# Swapping side chains in a minibinder for a nucleotidyl transferase domain

The surface this binder covers is built from helices and neighboring loops, with aromatic and aliphatic side chains lying among polar and charged ones. It belongs to the target, a polymerase nucleotidyl transferase domain-containing protein from Gammaproteobacteria.

Target sequence: MENMEDFKADLTKLSSLQIVRKHVFNGQSKILCEDMVYELKEEICSYLNIDFNDVVLVGSGKMGFSIKPSRRYGEFNDDSDLDIAIVSPHLFHTVWKEAFSYKKSRAYWPDSDSFFQFLAAGWVRPDKLPSSKYFEFTGHWWNFFNKVTSSAKYGPYKIRAGLYQSWFFLEEYQKICVEQCIDEVKK

The binder has 66 residues and three helices.

Starting sequence: MDDEDEEKAYKRLERLFKLAGINAEENPELYEQFKEFIKQIITSGDSDIDDDDLVILLNFYKRLLK

Computed backbone of the complex, before any changes:
């Protein structure tokens, strides 16, 4: 895979941030054609009422291979998800306020410890949100992404998204994955 | 927290530090902080997080302690 070889060659030449920018954020998806990526981003930004350029396809759906620690350099396949990163200080703040209020109410929420640990890293994990009618964000989020997935408009893949407080925190997440790739080469 | 849950927590911590490439003996503060976090998610019934996401979180907090 030519793009994987280019990524590996850069591990000894570029900083982790340069590699994130060059390979994760920049360039076309190896899985979805340009029109499909445009349509997916347009659907998401229109639904969430956020800037089009703050919706980014990442992961193996973008690069064609994974840089996650347990699946490093695994190629995108039929069991892979299409991973979307969404950057919104406003949505992040809204979810944080609602999550704080929900926690203060002492309602049932077994995932709350993990939710807040990821939140402190600038990452809202939608799979850790309360699943209660008194926390409407969860239902709105999954109703939308499950609908996009079930449409099969973007292939047979699950469309999964994470919400980040800022580009800073999204970059920090991606840099961690890249730095582990760099460390592996140094062994 | 019962004995089985505590054993799961220690085994998972060992796996996470190995996967992250972090020597636990050289990072005692990080280990203790993450040990308590893992124990909390096991006792609360939150066991859905895959190890890749926990490794990323572990590395994130390692950066904060340095």
């Amino acid at each position: 895979m030519e793009n994987m070889e280019d990524f590996k060659a850069d591990l000894t030449k570029l900083s982790s941030l340069q590699i994130v920018r060059k390979h994760v954020f920049n360039g076309q998806s190896k899985i979805l054609c340009e029109d499909m990526v445009y349509e997916l981003k347009e659907e998401i930004c229109s639904y969430l009422n956020i800037d089009f350029n703050d919706v980014v396809l990442v992961g193996s759906g973008k690069m064609g291979f994974s840089i996650k620690p347990s699946r490093r350099y695994g190629e995108f396949n039929d069991d892979s998800d299409l991973d979307i990163a969404i950057v919104s200080p406003h949505l992040f703040h809204t979810v944080w306020k609602e999550a704080f209020s929900y926690k203060k109410s002492r309602a049932y929420w077994p995932d709350s410890d993990s939710f807040f640990q990821f939140l402190a890293a600038g990452w809202v994990r939608p799979d850790k949100l309360p699943s209660s009618k008194y926390f409407e964000f969860t239902g709105h989020w999954w109703n939308f992404f499950n609908k996009v997935t079930s449409s099969a408009k973007y292939g047979p893949y699950k469309i999964r998204a994470g919400l980040y407080q800022s580009w800073f925190f999204l970059e920090e997440y991606q840099k961690i994955c890249v730095e582990q790739c760099i460390d592996e080469v140094k062994k | 927290m019962d004995d089985e849950d505590e054993e799961k927590a220690y085994k998972r911590l060992e796996r996470l530090f190995k996967l992250a490439g972090i020597n636990a003996e050289e990072n005692p503060e990080l280990y203790e902080q993450f040990k308590e976090f893992i124990k909390q998610i096991i006792t609360s019934g939150d066991s859905d997080i895959d190890d890749d996401d926990l490794v990323i979180l572990l590395n994130f907090y390692k950066r904060l302690l340095k």

Every structure and binding effect here comes from computation, with none measured in an experiment. Each mutant is made from, and compared with, the best design so far, called the incumbent. Swaps are always in the binder.

## Mutant 1: D46H/L54Y

What does D46H/L54Y do to the starting design?

Prediction: Computed binding goes down. In a binder loop, D46 forms a salt bridge with target K128 and a hydrogen bond with target S114; histidine makes neither. Y54, on helix 3, hydrogen-bonds to both instead, but binder I49 loses its packing. The tyrosine may not make up for a disturbed loop.

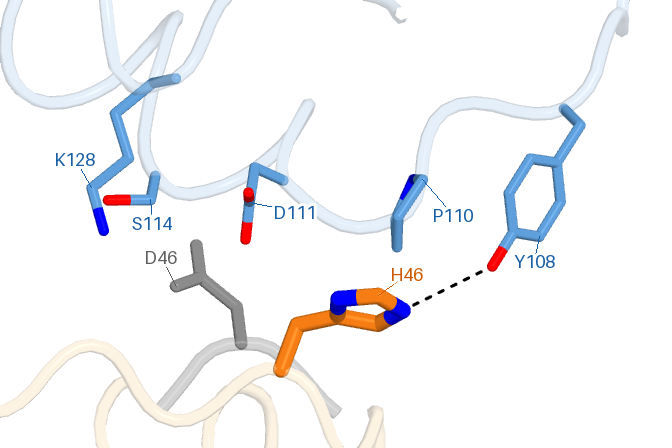
D46H near target P110, D111, S114 and K128, with the old side chain gray, the new one orange and target residues blue. The close-ups each come from a single predicted structure, whose polar contacts are dashed; the text goes by what most predictions agree on, which may be fewer bonds.

## Mutant 2: Q33M

Does Q33M, on helix 2, make a difference?

Prediction: Computed binding holds level, and the starting design stays. Neither glutamine nor the greasier methionine keeps steady contact with the target.

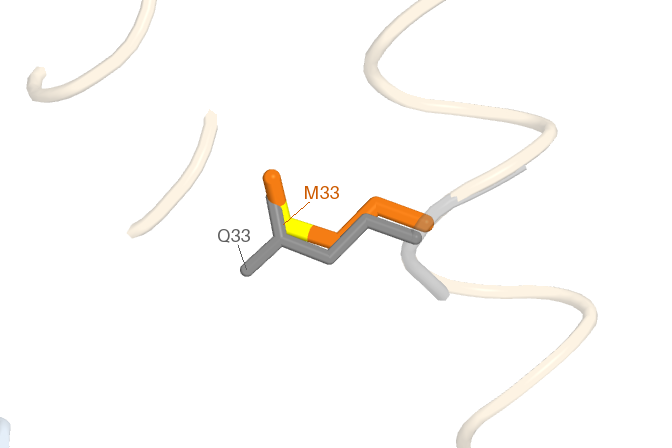
Q33M, with no target residue close enough to draw.

## Mutant 3: L19V/F60W

How does L19V/F60W fare?

Prediction: It is predicted to destabilize the complex greatly. On helix 1, L19 rests against target P69 and S70, which the shorter valine hardly reaches, and neighboring A20 loses its backbone hydrogen bond to target Q180. On helix 3, W60 keeps the phenylalanine's contacts with target A121 and F169 and adds E172 and I176. Extra contact need not mean better fit, though either swap could be responsible.

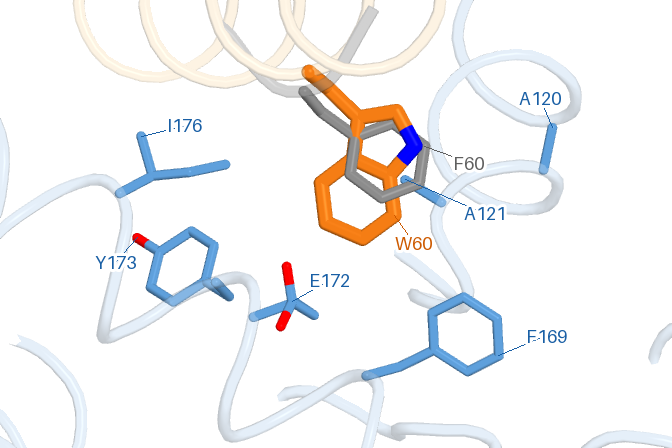
F60W among target A121, F169, E172 and I176.

## Mutant 4: F37A/L54V

What follows from the smaller side chains of F37A/L54V?

Prediction: The pair is predicted to be harmful. The F37 ring on helix 2 lies against target S114 and Q117, which alanine only grazes. Position 54 just brushes target F118 either way, so the missing ring is the likelier cause. New polar contacts elsewhere apparently cannot compensate.

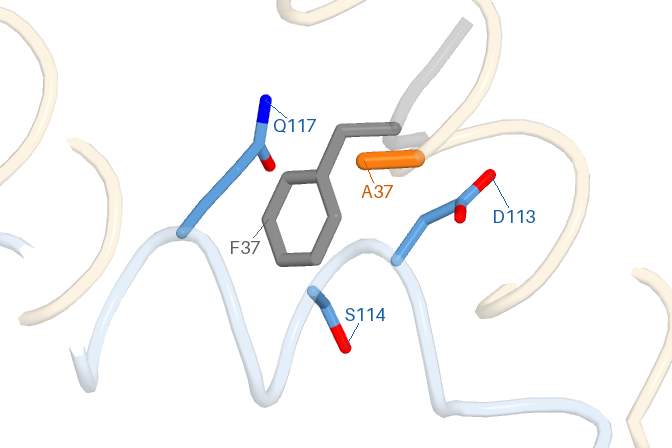
F37A near target D113, S114 and Q117, with the old binder laid onto the new pose.

## Mutant 5: Q40K/N59L

What is the effect of Q40K/N59L?

Prediction: Computed binding goes up, making this the incumbent. On helix 2, Q40 scarcely meets target D113, whereas lysine settles against it, bringing a complementary charge. On helix 3, leucine keeps the asparagine's contact with target I176 and also reaches Q180; a nonpolar partner plausibly suits that isoleucine better. Either swap, or both, may supply the gain.

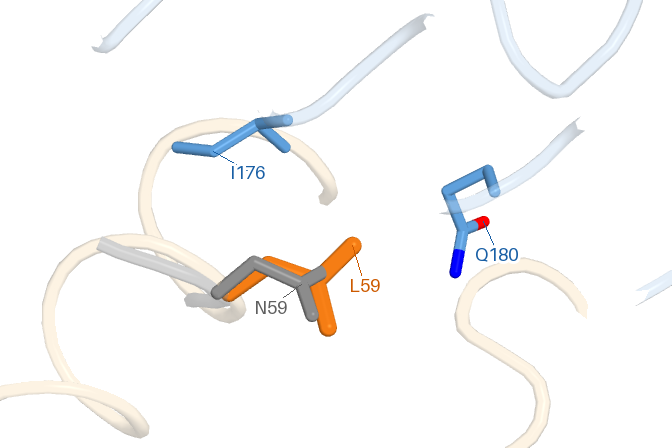
N59L beside target I176 and Q180.

## Mutant 6: D5E

Does lengthening an acid with D5E matter?

Prediction: The swap is predicted to be harmless, but offers no gain and is dropped. Neither acid at this helix 1 position steadily engages the target.

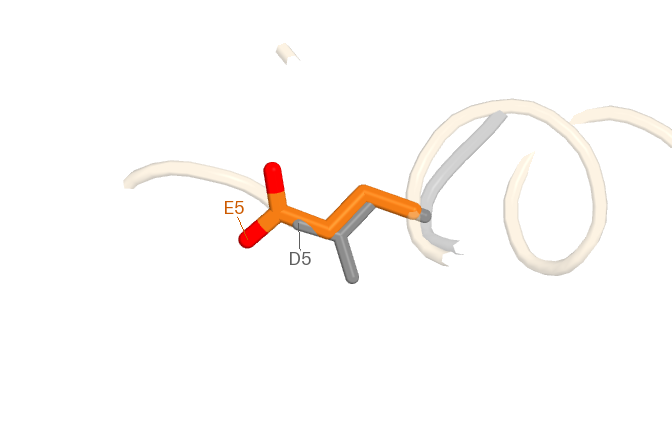
D5E, with no target residue within drawing range.

## Mutant 7: S47D

How does the complex respond to S47D in the binder loop?

Prediction: The swap is predicted to stabilize the complex and is kept. In the previous incumbent, S47 hydrogen-bonds to target D111 and K128 through both backbone and side chain; aspartate has no lasting contact. Binder D46 regains its packing against K128, and binder R63 is no longer near the like charge of target K175. A more acidic loop may suit K128, but the contacts do not clearly explain the gain.

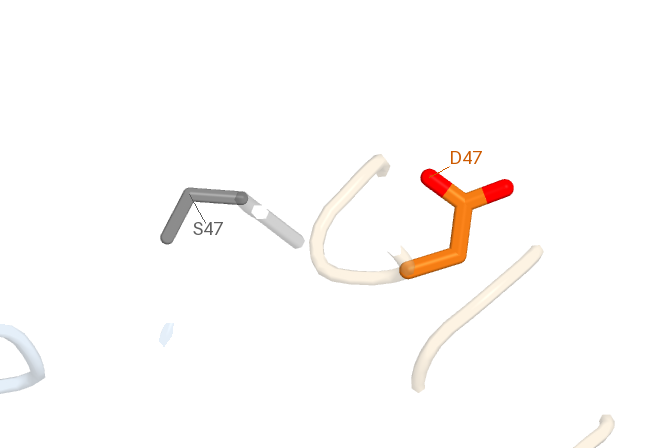
S47D, with the old binder laid onto the new pose and no target residue near enough to draw.

## Mutant 8: F34W/I41L

What happens with F34W/I41L, both on helix 2?

Prediction: The pair is predicted to be helpful, and both swaps join the incumbent. Leucine fits against target S114, which isoleucine only skims, perhaps because its branch lies farther from the backbone. Position 34 has no steady target contact with either ring, so any contribution is probably indirect. The gain comes despite a lost hydrogen bond from binder Y61 to target Q117.

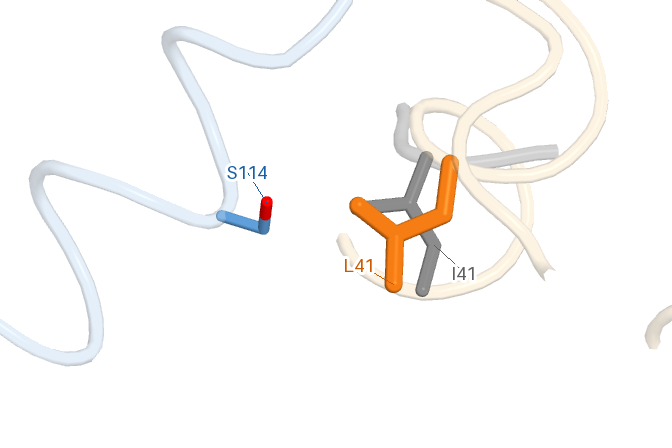
I41L next to target S114.

## Mutant 9: W34F/I49T

What if W34F/I49T restores the phenylalanine and puts threonine in the loop?

Prediction: Computed binding falls. Like isoleucine, T49 touches target F118 and K128, and it adds a hydrogen bond to K128. A smaller, more polar residue may be a poorer neighbor for the F118 ring. The reversal at 34 could also matter, although that position stays off the target.

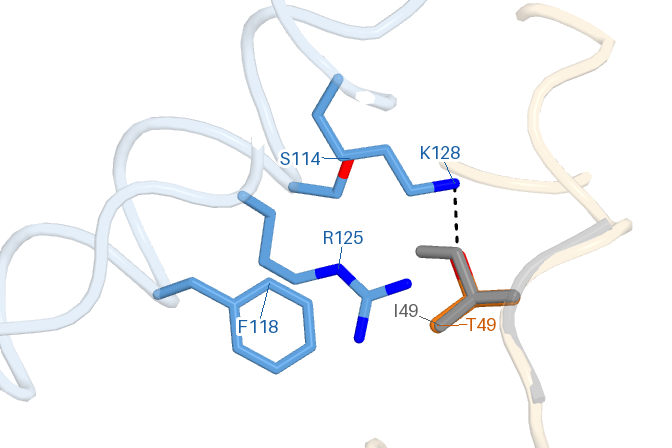
I49T with target S114, F118, R125 and K128.

## Mutant 10: L19M/Q33M

Do the methionines of L19M/Q33M change anything?

Prediction: Computed binding is about the same, so the incumbent stands. M19 gives up the leucine's packing against target S70 for glancing contacts, and M33 just grazes target Q117. Close packing at 19 thus seems dispensable here.

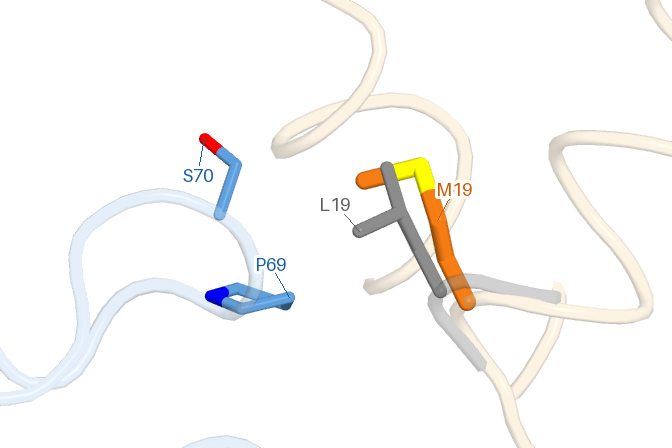
L19M near target P69 and S70.

## Mutant 11: D52W/F60W

How does helix 3 take the tryptophans of D52W/F60W?

Prediction: Computed binding drops sharply. D52 hydrogen-bonds to the backbone and side chain of target S70; tryptophan loses these bonds while reaching target C177 and Q180. W60 again extends to target E172, and binder L19, A20 and V55 lose contacts. Lost polar anchoring and excess bulk are both plausible causes.

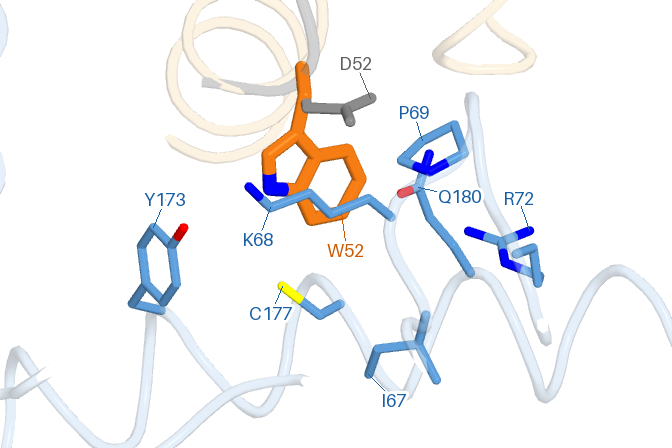
D52W among target K68, P69, Y173, C177 and Q180.

## Mutant 12: Q33M

What does Q33M do alone in the present incumbent?

Prediction: It is again predicted to be neutral and is not kept. Neither side chain finds a steady partner on the target.

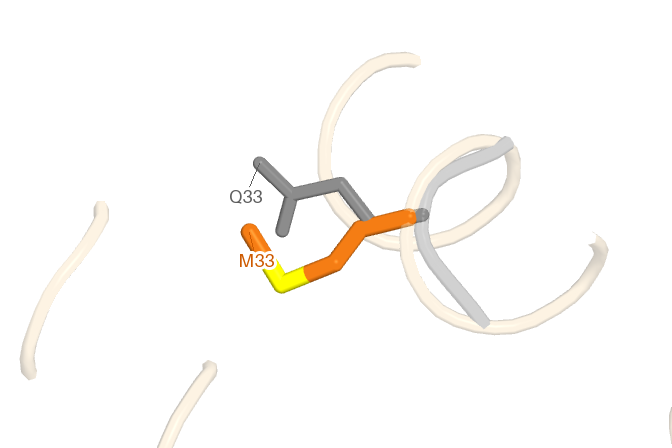
Q33M, with no target residue near enough to show.

## Mutant 13: F37S/L57T

What comes of introducing hydroxyl groups with F37S/L57T?

Prediction: The pair is predicted to be very harmful. Serine loses the ring's packing against target S114 and Q117. On helix 3, T57 still meets target F118 but, unlike leucine, misses Q117. Binder L41, S44 and D53 also lose contacts, suggesting that small polar residues leave this target helix poorly covered.

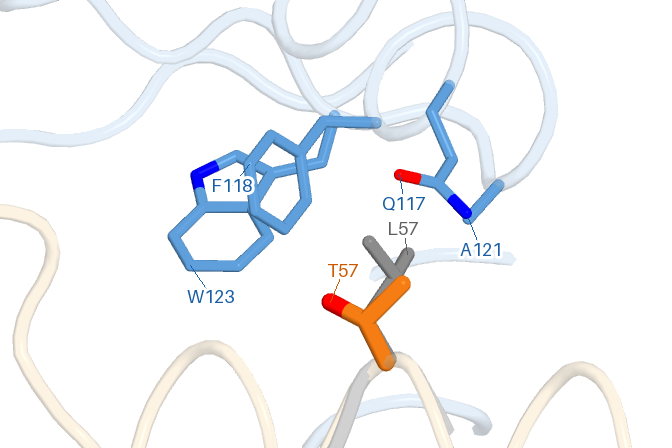
L57T facing target Q117, F118, A121 and W123.

## Mutant 14: L19M/L57P

Where does L19M/L57P leave the design?

Prediction: It is predicted to destabilize the complex severely. Proline retains contact with target F118 but loses Q117, and it lacks the backbone NH that normally helps hold a helix together. M19 lets go of target S70, but that swap is tolerated in mutant 10, so proline is the likelier culprit.

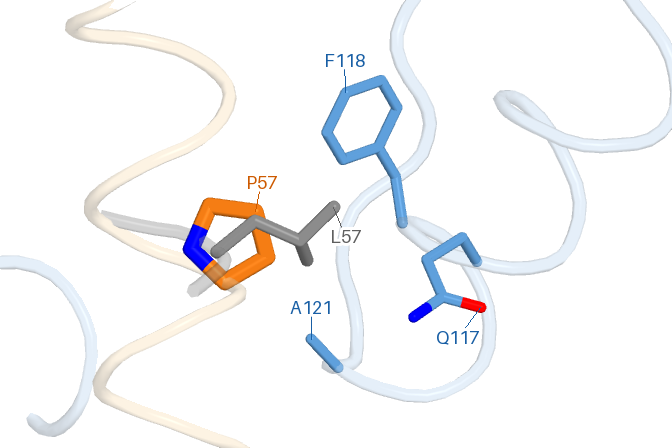
L57P beside target Q117, F118 and A121.

## Mutant 15: D5E

How does D5E behave in this background?

Prediction: Computed binding stays where it is, as does the incumbent. Position 5 keeps its charge and remains outside the interface.

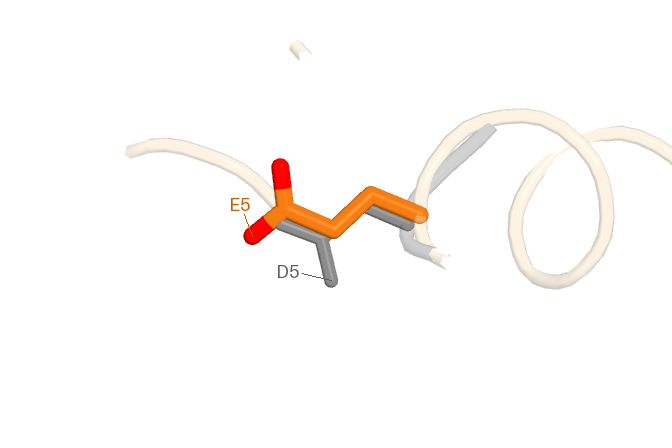
D5E, with no target residue close enough to appear.

## Mutant 16: I22V/L64I

What results from I22V/L64I?

Prediction: The pair is predicted to be harmless, without earning a place. Both swaps exchange similar nonpolar residues, in a loop and on helix 3 respectively, with no steady target contact before or after.

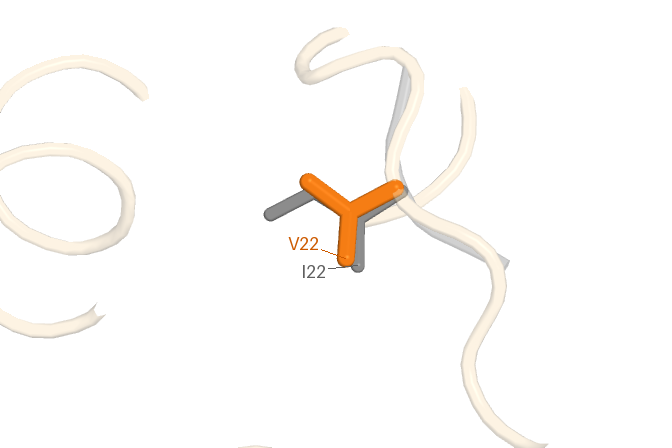
I22V, with no target residue in drawing range.

## Mutant 17: T43V

Does trading a hydroxyl for a methyl through T43V have an effect?

Prediction: It is predicted neither to stabilize nor to destabilize the complex, and T43 stays. These similarly shaped side chains on helix 2 both lack a lasting target contact.

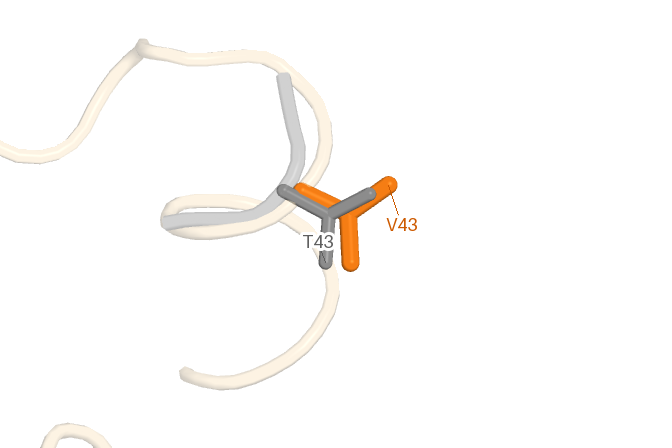
T43V, with no target residue near enough to include.

## Mutant 18: K11E

What does the charge reversal K11E bring?

Prediction: Computed binding is essentially unchanged, and the swap is set aside. Neither residue at this helix 1 position steadily touches the target, which may explain why its charge matters little.

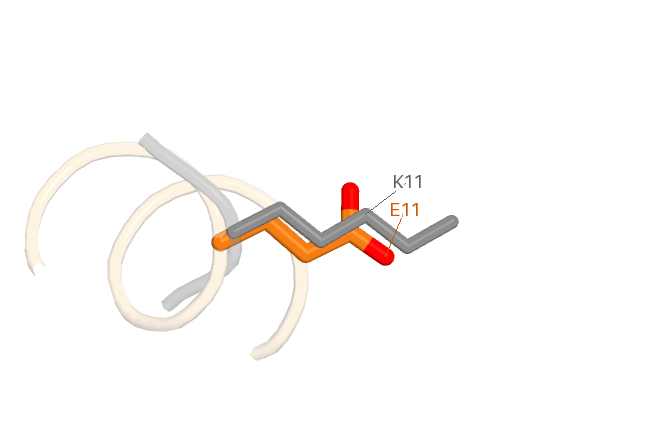
K11E, with no target residue close enough to show.

## The resulting design

The best design overall is mutant 8, carrying F34W/Q40K/I41L/S47D/N59L. Its predicted binding is far better than the starting design's, and its interface is modelled with confidence.

Final sequence: MDDEDEEKAYKRLERLFKLAGINAEENPELYEQWKEFIKKLITSGDDDIDDDDLVILLLFYKRLLK

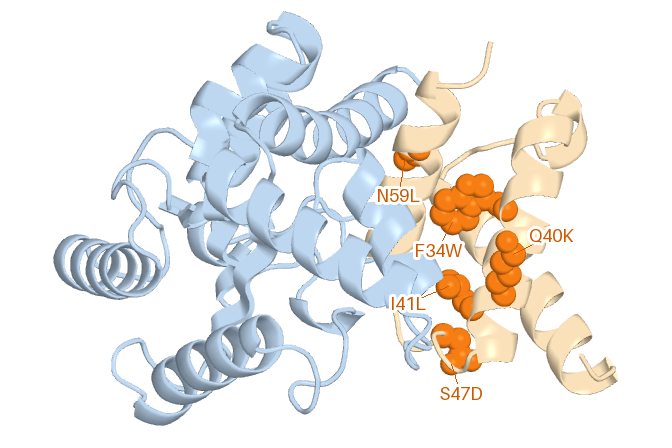
The whole final complex, with the target pale blue, the binder pale orange and side chains that differ from the start as orange spheres.

## What does this target want from a binder?

The predictions favor a nonpolar face on helix 3: I56 against target Y173, I176 and C177; L57 against Q117 and F118; L59 against I176 and Q180; and F60 against A121, F169 and I176. On helix 2, they favor substantial hydrophobic residues, F37 and L41, over target S114, with K40 beside target D113. The support for K40, L59, L41 and the noncontacting W34 comes only from paired swaps.

Polar contacts surround this core in the model. Binder D52 hydrogen-bonds to target S70, and binder Y61 to the backbone of target Q117. Salt bridges join binder D53 to target R125, and binder R63 to target E172 and E179. The preferred binder loop is acidic, with D46 and D48 pairing with target K128, D47 alongside, and nonpolar I49 covering target F118.

The predictions disfavor mutants that shrink F37, put threonine or proline at 57, place tryptophan at 52 or 60, or carry D46H or I49T, although each of these comes with a second swap. The swaps tried at 5, 11, 22, 33, 43 and 64, where the binder has little or no target contact, leave computed binding about the same.